The target is a helix-turn-helix protein from Micrococcales: MPEASADMRAIADQIKKAREAAGWSQHELADRAGVSRPSVARVEAGGDVNTVTLRKIAEALGLSLHVGSYEG

The starting antibody Fv, numbered sequentially along each chain, is: VH: QVQLVQSGAEVKKPGASVKVSCKASGYTFTSYYIHWVRQAPGQGLEWMGYINPRDGYTKYHQNFKDRVTMTRDTSISTAYMELSRLRSDDTAVYYCAREESYGGTEIGMGYWGQGTTVTVSS VL: DIVMSQSPSSLSASVGDRVTITCKSSQSLDDDGGIYIYLAWYQQKPGKSPKLLIYWASNRASGVPDRFSGSGSGTDFTLTISSLQPEDFATYYCQQDYYGITFGQGTKLEIK

All structures and binding effects described here are computed predictions, not measurements.

## Mutant 1: heavy E106F

Heavy Glu106, in CDR-H3, hydrogen-bonds to target Ser25 and holds target Arg37 through a salt bridge, packing and a backbone hydrogen bond. With phenylalanine here, predicted affinity rises, and this becomes the working design. The ring gives up those contacts to lie against target His27, while heavy Gly104 gains a main-chain hydrogen bond with target Gln26 and heavy Arg54 meets target Gly23. The benefit may come as much from reseating the loop as from the ring itself.

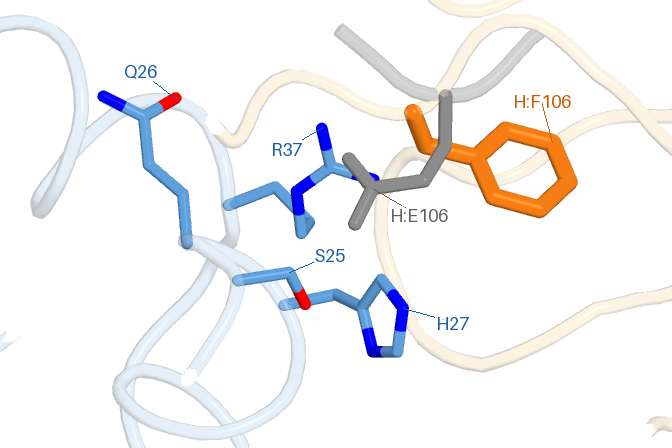
Heavy E106F, with the old side chain gray, the new one orange, and target Ser25, Gln26, His27 and Arg37 blue. The close-ups each come from a single predicted structure, whose polar contacts are dashed; only those that persist from model to model count as bonds in the text.

## Mutant 2: heavy F106M

Methionine replaces the ring resting on target His27. Predicted affinity is about the same, so phenylalanine stays. Heavy Met106 only grazes target His27 and Arg37, suggesting that close aromatic packing is not essential here.

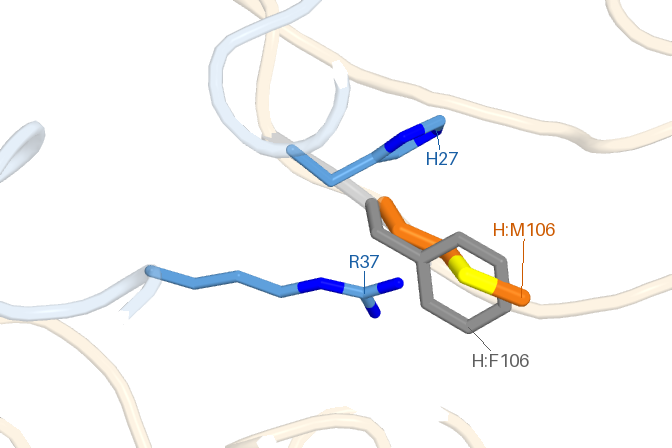
Heavy F106M beside target His27 and Arg37.

## Mutant 3: light G34D

Light Gly34, in CDR-L1, has no stable contact with the target. Aspartate leaves predicted affinity essentially unchanged and is not kept. It does form a salt bridge with target Arg42, but the cost of desolvating the charges may cancel their attraction.

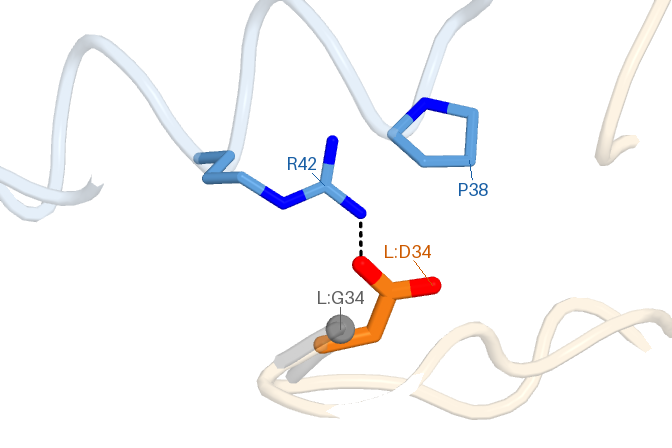
Light G34D with target Pro38 and Arg42.

## Mutant 4: heavy Y57Q, light G33V/I35V/Y99L

Heavy Tyr57, in CDR-H2, lies against target Glu28 and Arg32. In CDR-L1, light Gly33 brushes target Met1 and light Ile35 rests on it, while light Tyr99 in CDR-L3 contacts target Ser36. Together the mutations make little difference to predicted affinity, and none is retained.

Light Val33 gains packing with target Pro2 and Arg42, and light Val35 stays on Met1, but light Leu99 disengages and heavy Gln57 only skims target Asp31. Heavy Tyr33 trades hydrogen bonds to the target's Ser25 backbone and Glu28 for bonding to Asp31. Gains and losses may offset each other.

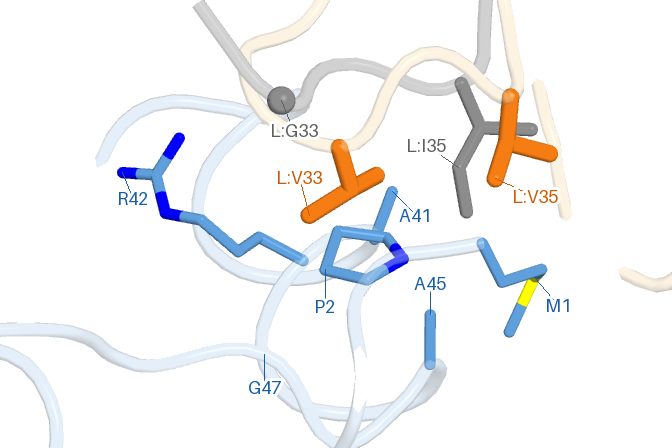
Light G33V/I35V with target Met1, Pro2, Ala41 and Arg42.

## Mutant 5: heavy Y50A

Heavy Tyr50, in CDR-H2, packs against target His27 and hydrogen-bonds to target Asp31. The alanine mutant is predicted to bind about as well, and tyrosine stays. Alanine makes no contact, and some CDR-L3 contacts lapse, but heavy Tyr57 and Lys59 make polar interactions with Asp31, which probably compensates.

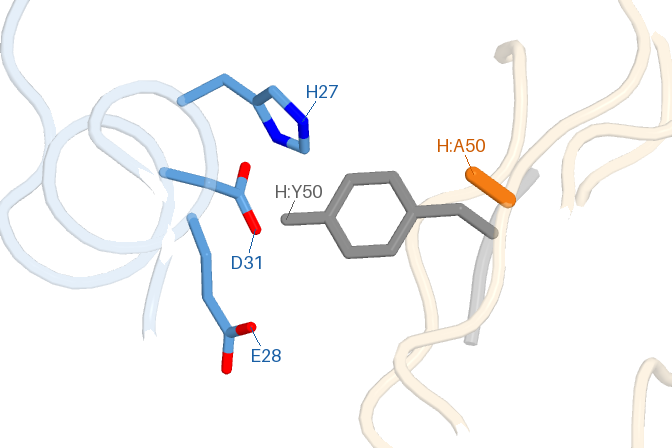
Heavy Y50A with target His27, Glu28 and Asp31.

## Mutant 6: light D31E

Light Asp31, in CDR-L1, touches target Pro38 and pairs with target Arg42. Lengthening it to glutamate leaves predicted affinity level, so the working design stands. The Pro38 contact survives and the salt bridge goes, again suggesting that pairing with Arg42 is worth little.

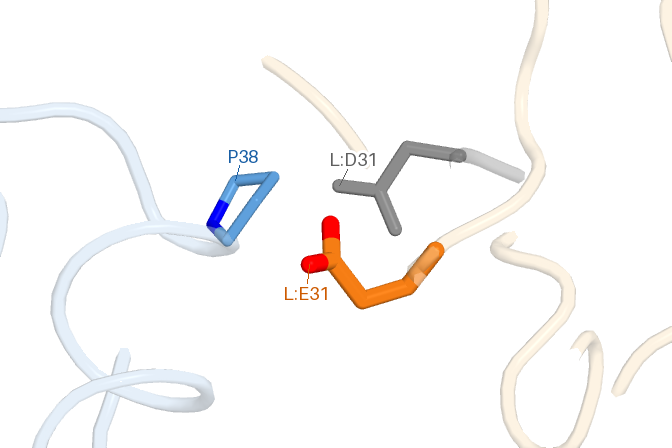
Light D31E near target Pro38, with the old binder superposed on the new pose.

## Mutant 7: heavy Y57D

Aspartate replaces heavy Tyr57, whose ring lies along target Glu28 and Arg32. Predicted affinity falls sharply, and the mutation is rejected. No reliable bound arrangement emerges, so there are no new contacts to inspect. Since glutamine is tolerated in mutant 4, a negative charge near target Glu28 and Asp31 is a likelier cause than loss of the ring.

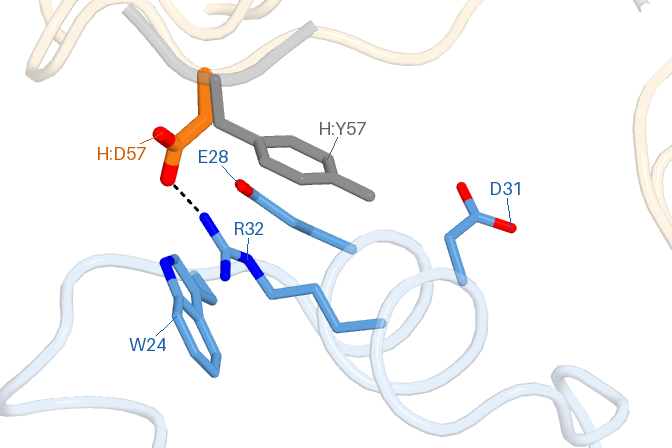
Heavy Y57D with target Trp24, Glu28, Asp31 and Arg32.

## Mutant 8: heavy R54H

Heavy Arg54, in CDR-H2, hydrogen-bonds to the backbone of target Ala22 and touches target Gly23. With histidine, predicted affinity hardly moves, and arginine remains. Histidine makes only glancing contact with Ala22, so the lost interactions seem to contribute little.

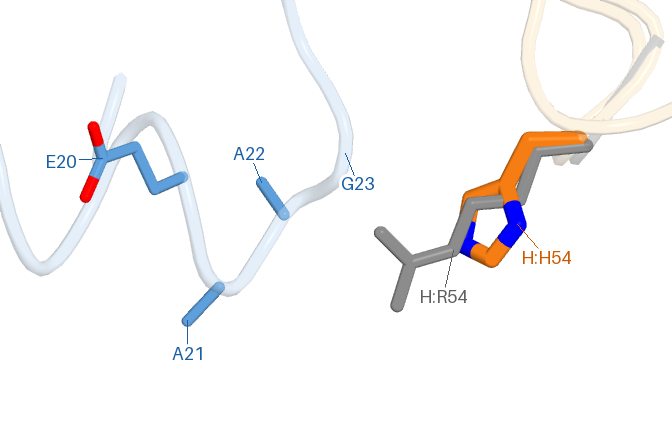
Heavy R54H beside target Glu20, Ala21, Ala22 and Gly23.

## Mutant 9: heavy T105V

Heavy Thr105, in CDR-H3, hydrogen-bonds to target Gln26. The valine mutant is predicted to bind better and becomes the working design. Valine scarcely reaches Gln26, so the contacts do not explain the gain. Swapping a hydroxyl for a methyl may lower the desolvation cost or favor the loop's bound shape.

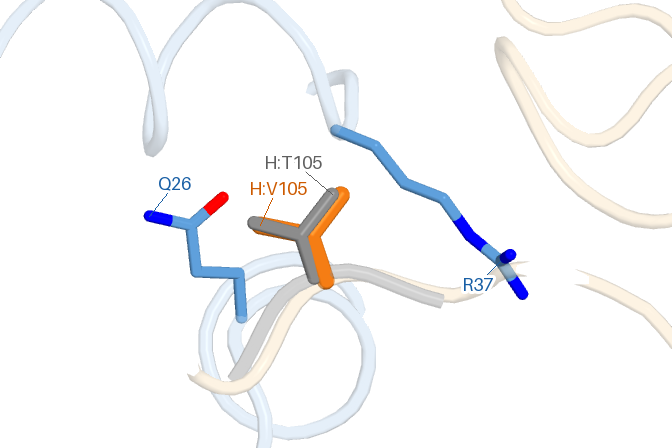
Heavy T105V with target Gln26 and Arg37.

## Mutant 10: heavy G110D

Heavy Gly110, in CDR-H3, makes no persistent target contact. Aspartate has no clear effect on predicted affinity, and the working design is unchanged. It also stays off the target, although contacts shift elsewhere: light Tyr38, for example, leaves target Pro38 and hydrogen-bonds to target Arg37, while heavy Phe106 loses target His27. The shifts apparently balance.

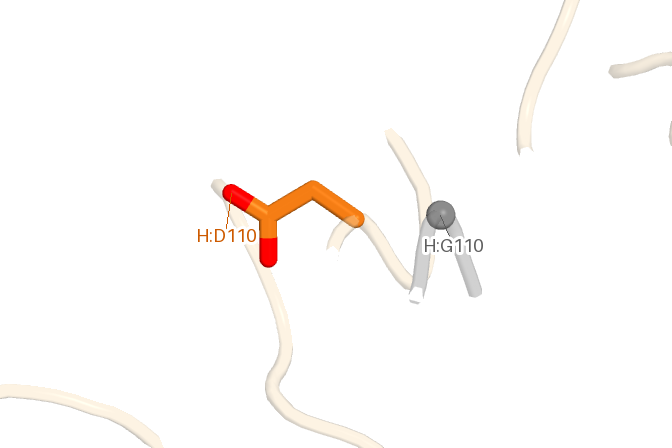
Heavy G110D, with no target residue close enough to draw.

## Mutant 11: light G100S

Light Gly100, in CDR-L3, just brushes target Arg37. Predicted binding is much the same with serine, and the mutant is set aside. Serine makes no lasting contact. Target Asp31 switches from heavy Tyr50 to heavy Tyr57 and Lys59, suggesting that its partners are interchangeable.

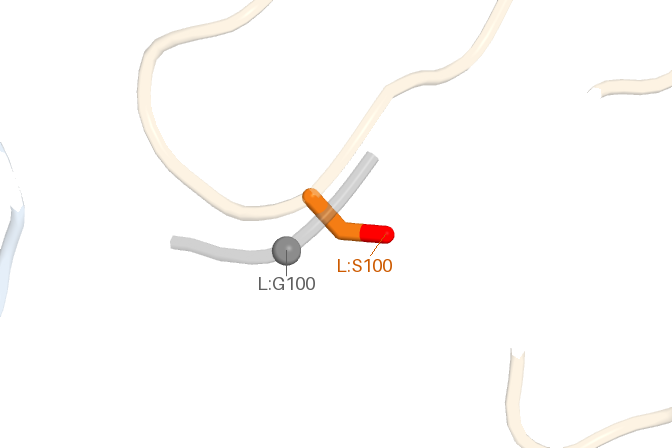
Light G100S, with no target residue within drawing range.

## Mutant 12: heavy Y33N/Y57D/F106T, light Y38N

Heavy Tyr33, in CDR-H1, hydrogen-bonds to target Ser25 and Glu28 and packs against both and His27. Heavy Tyr57 covers target Glu28 and Arg32, heavy Phe106 meets His27, and light Tyr38 in CDR-L1 rests on target Pro38. With all four replaced, the mutant is predicted to bind far worse and is discarded. It finds no well-defined binding mode. Losing so much aromatic surface may hurt, but heavy Y57D is damaging alone, so the other mutations cannot be judged.

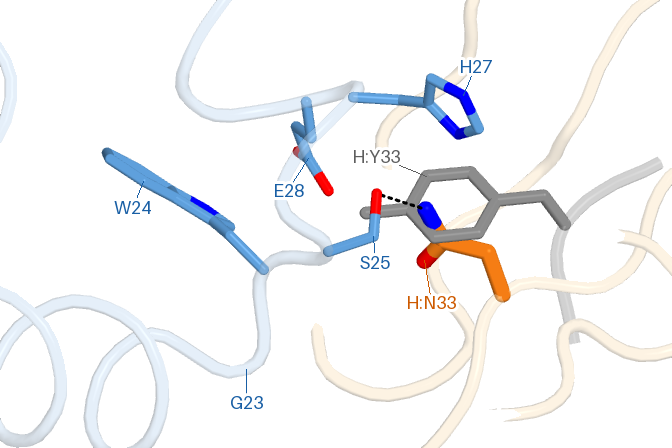
Heavy Y33N with target Gly23, Trp24, Ser25, His27 and Glu28.

## Mutant 13: heavy Y102L

Heavy Tyr102 sits in CDR-H3 without engaging the target. Predicted affinity holds steady with leucine, which is not adopted. Leucine makes no stable contact either, so this side chain probably lies outside the interface.

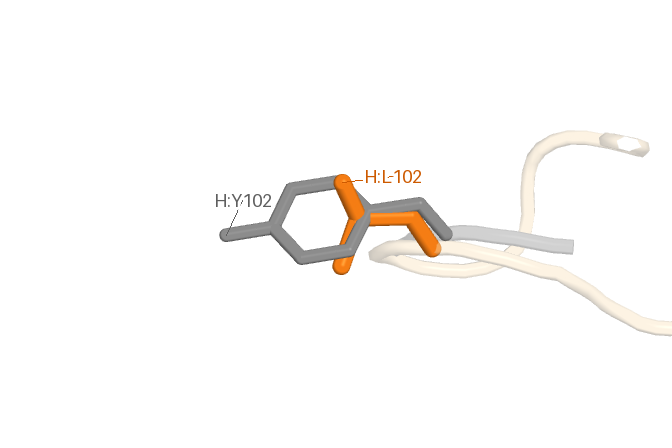
Heavy Y102L, with no target residue near enough to show.

## Mutant 14: heavy G104E

Heavy Gly104, in CDR-H3, bonds main chain to main chain with target Gln26. Glutamate makes predicted affinity fall steeply, and glycine stays. The backbone bond persists, and the carboxylate pairs with target Arg19 but also approaches target Glu20. That repulsion, or strain from putting a side chain on glycine's backbone, may outweigh the salt bridge.

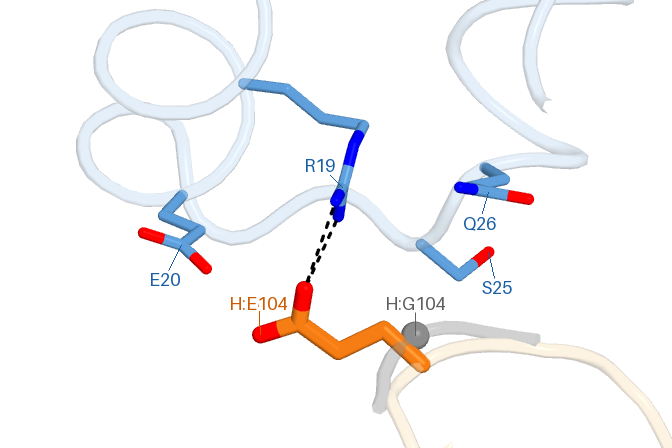
Heavy G104E with target Arg19, Glu20, Ser25 and Gln26.

## Mutant 15: heavy G110D, light D97S/Y99S/G100S

In CDR-L3, light Asp97 holds target Arg37 by a salt bridge, packing and a backbone hydrogen bond. Light Tyr99 lies on target Val35 and Ser36, light Gly100 grazes Arg37, and heavy Gly110 has no target partner. Predicted affinity rises, and all four mutations enter the working design.

Of the new residues, only light Ser97 even brushes the target. Light Asp31 now forms the salt bridge to target Arg37, while heavy Asn52 and Tyr57 gain packing on target Glu28 and Asp31, respectively. Among the losses, heavy Phe106 leaves target His27. Trimming CDR-L3 may let the other loops settle better. Heavy G110D and light G100S are each neutral alone, but the gain cannot be assigned to any single mutation.

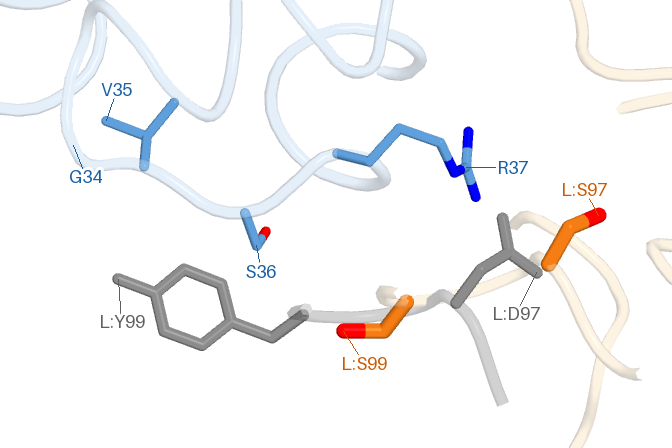
Light D97S/Y99S with target Gly34, Val35, Ser36 and Arg37.

## Mutant 16: light I101P

Light Ile101, in CDR-L3, has no stable target contact in the working design. The proline mutant is predicted to bind worse and is dropped. Proline makes no contact either, yet light Asp31 loses target Arg37, heavy Arg54 loses its bond to target Ala22, and heavy Asn52 stops packing against target Glu28. Proline's constrained backbone may distort the loop and shift how both chains sit.

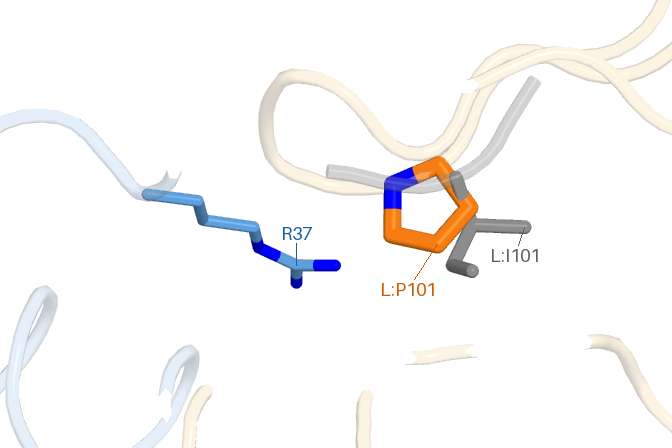
Light I101P with target Arg37.

## Mutant 17: heavy R54K/Y57F, light Y38N/Y98P

Heavy Arg54 bonds to the target's Ala22 backbone, and heavy Tyr57 covers target Glu28, Asp31 and Arg32. Light Tyr38 packs against and hydrogen-bonds to target Arg37, while light Tyr98 in CDR-L3 bonds to Arg37 through its backbone and rests on target Pro38. Predicted affinity falls, and the working design stands.

Both heavy replacements preserve their contacts. Light Asn38, however, hardly reaches Arg37, and light Pro98 keeps the backbone bond but loses Pro38. The light mutations are therefore the likelier cause, though neither is tested alone.

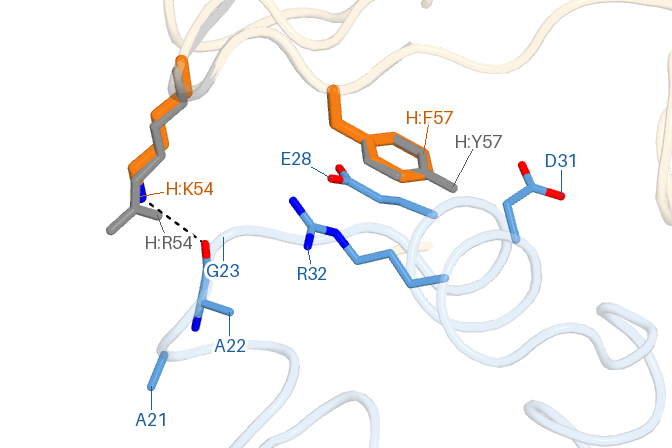
Heavy R54K/Y57F with target Ala22, Gly23, Glu28, Asp31 and Arg32.

## The resulting design

The best design is mutant 15, which carries heavy T105V/E106F/G110D and light D97S/Y99S/G100S and is predicted to bind far better than the start.

Its sequence is: VH: QVQLVQSGAEVKKPGASVKVSCKASGYTFTSYYIHWVRQAPGQGLEWMGYINPRDGYTKYHQNFKDRVTMTRDTSISTAYMELSRLRSDDTAVYYCAREESYGGVFIGMDYWGQGTTVTVSS VL: DIVMSQSPSSLSASVGDRVTITCKSSQSLDDDGGIYIYLAWYQQKPGKSPKLLIYWASNRASGVPDRFSGSGSGTDFTLTISSLQPEDFATYYCQQSYSSITFGQGTKLEIK

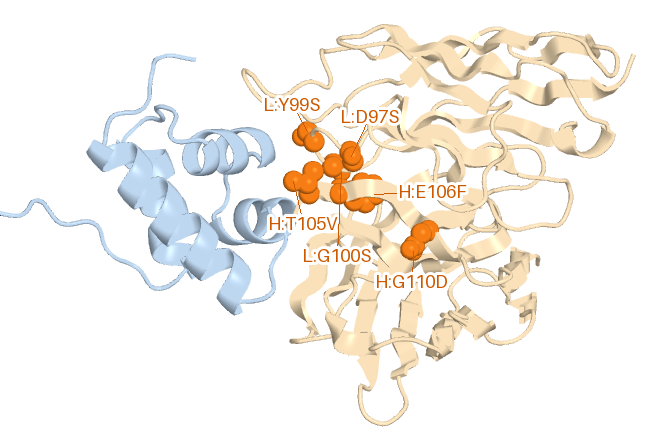
The final complex, with the target pale blue, the binder pale orange and side chains that differ from the start as orange spheres.

## What this target wants

The predictions favor aromatic and hydrogen-bonding side chains against the target from Ser25 to Arg32. Heavy Tyr33, Tyr50, Asn52 and Tyr57 supply these, with heavy Glu99 bonding to target His27, although neighbors appear able to cover for Tyr50. In CDR-H3, they favor glycine at heavy 104, bonded to the target's Gln26 backbone, followed by hydrophobic residues at 105 and 106.

Around target Arg37 and Pro38, the preferred arrangement has tyrosines at light 38 and 98 and aspartate at light 31. Serines at light 97, 99 and 100 are favored as a set with heavy Asp110.

The predictions argue against acidic residues at heavy 57 or 104, both near target carboxylates, against proline at light 101, and against removing several contacting rings at once. An added salt bridge to target Arg42 or Arg19 brings no predicted gain in these mutants.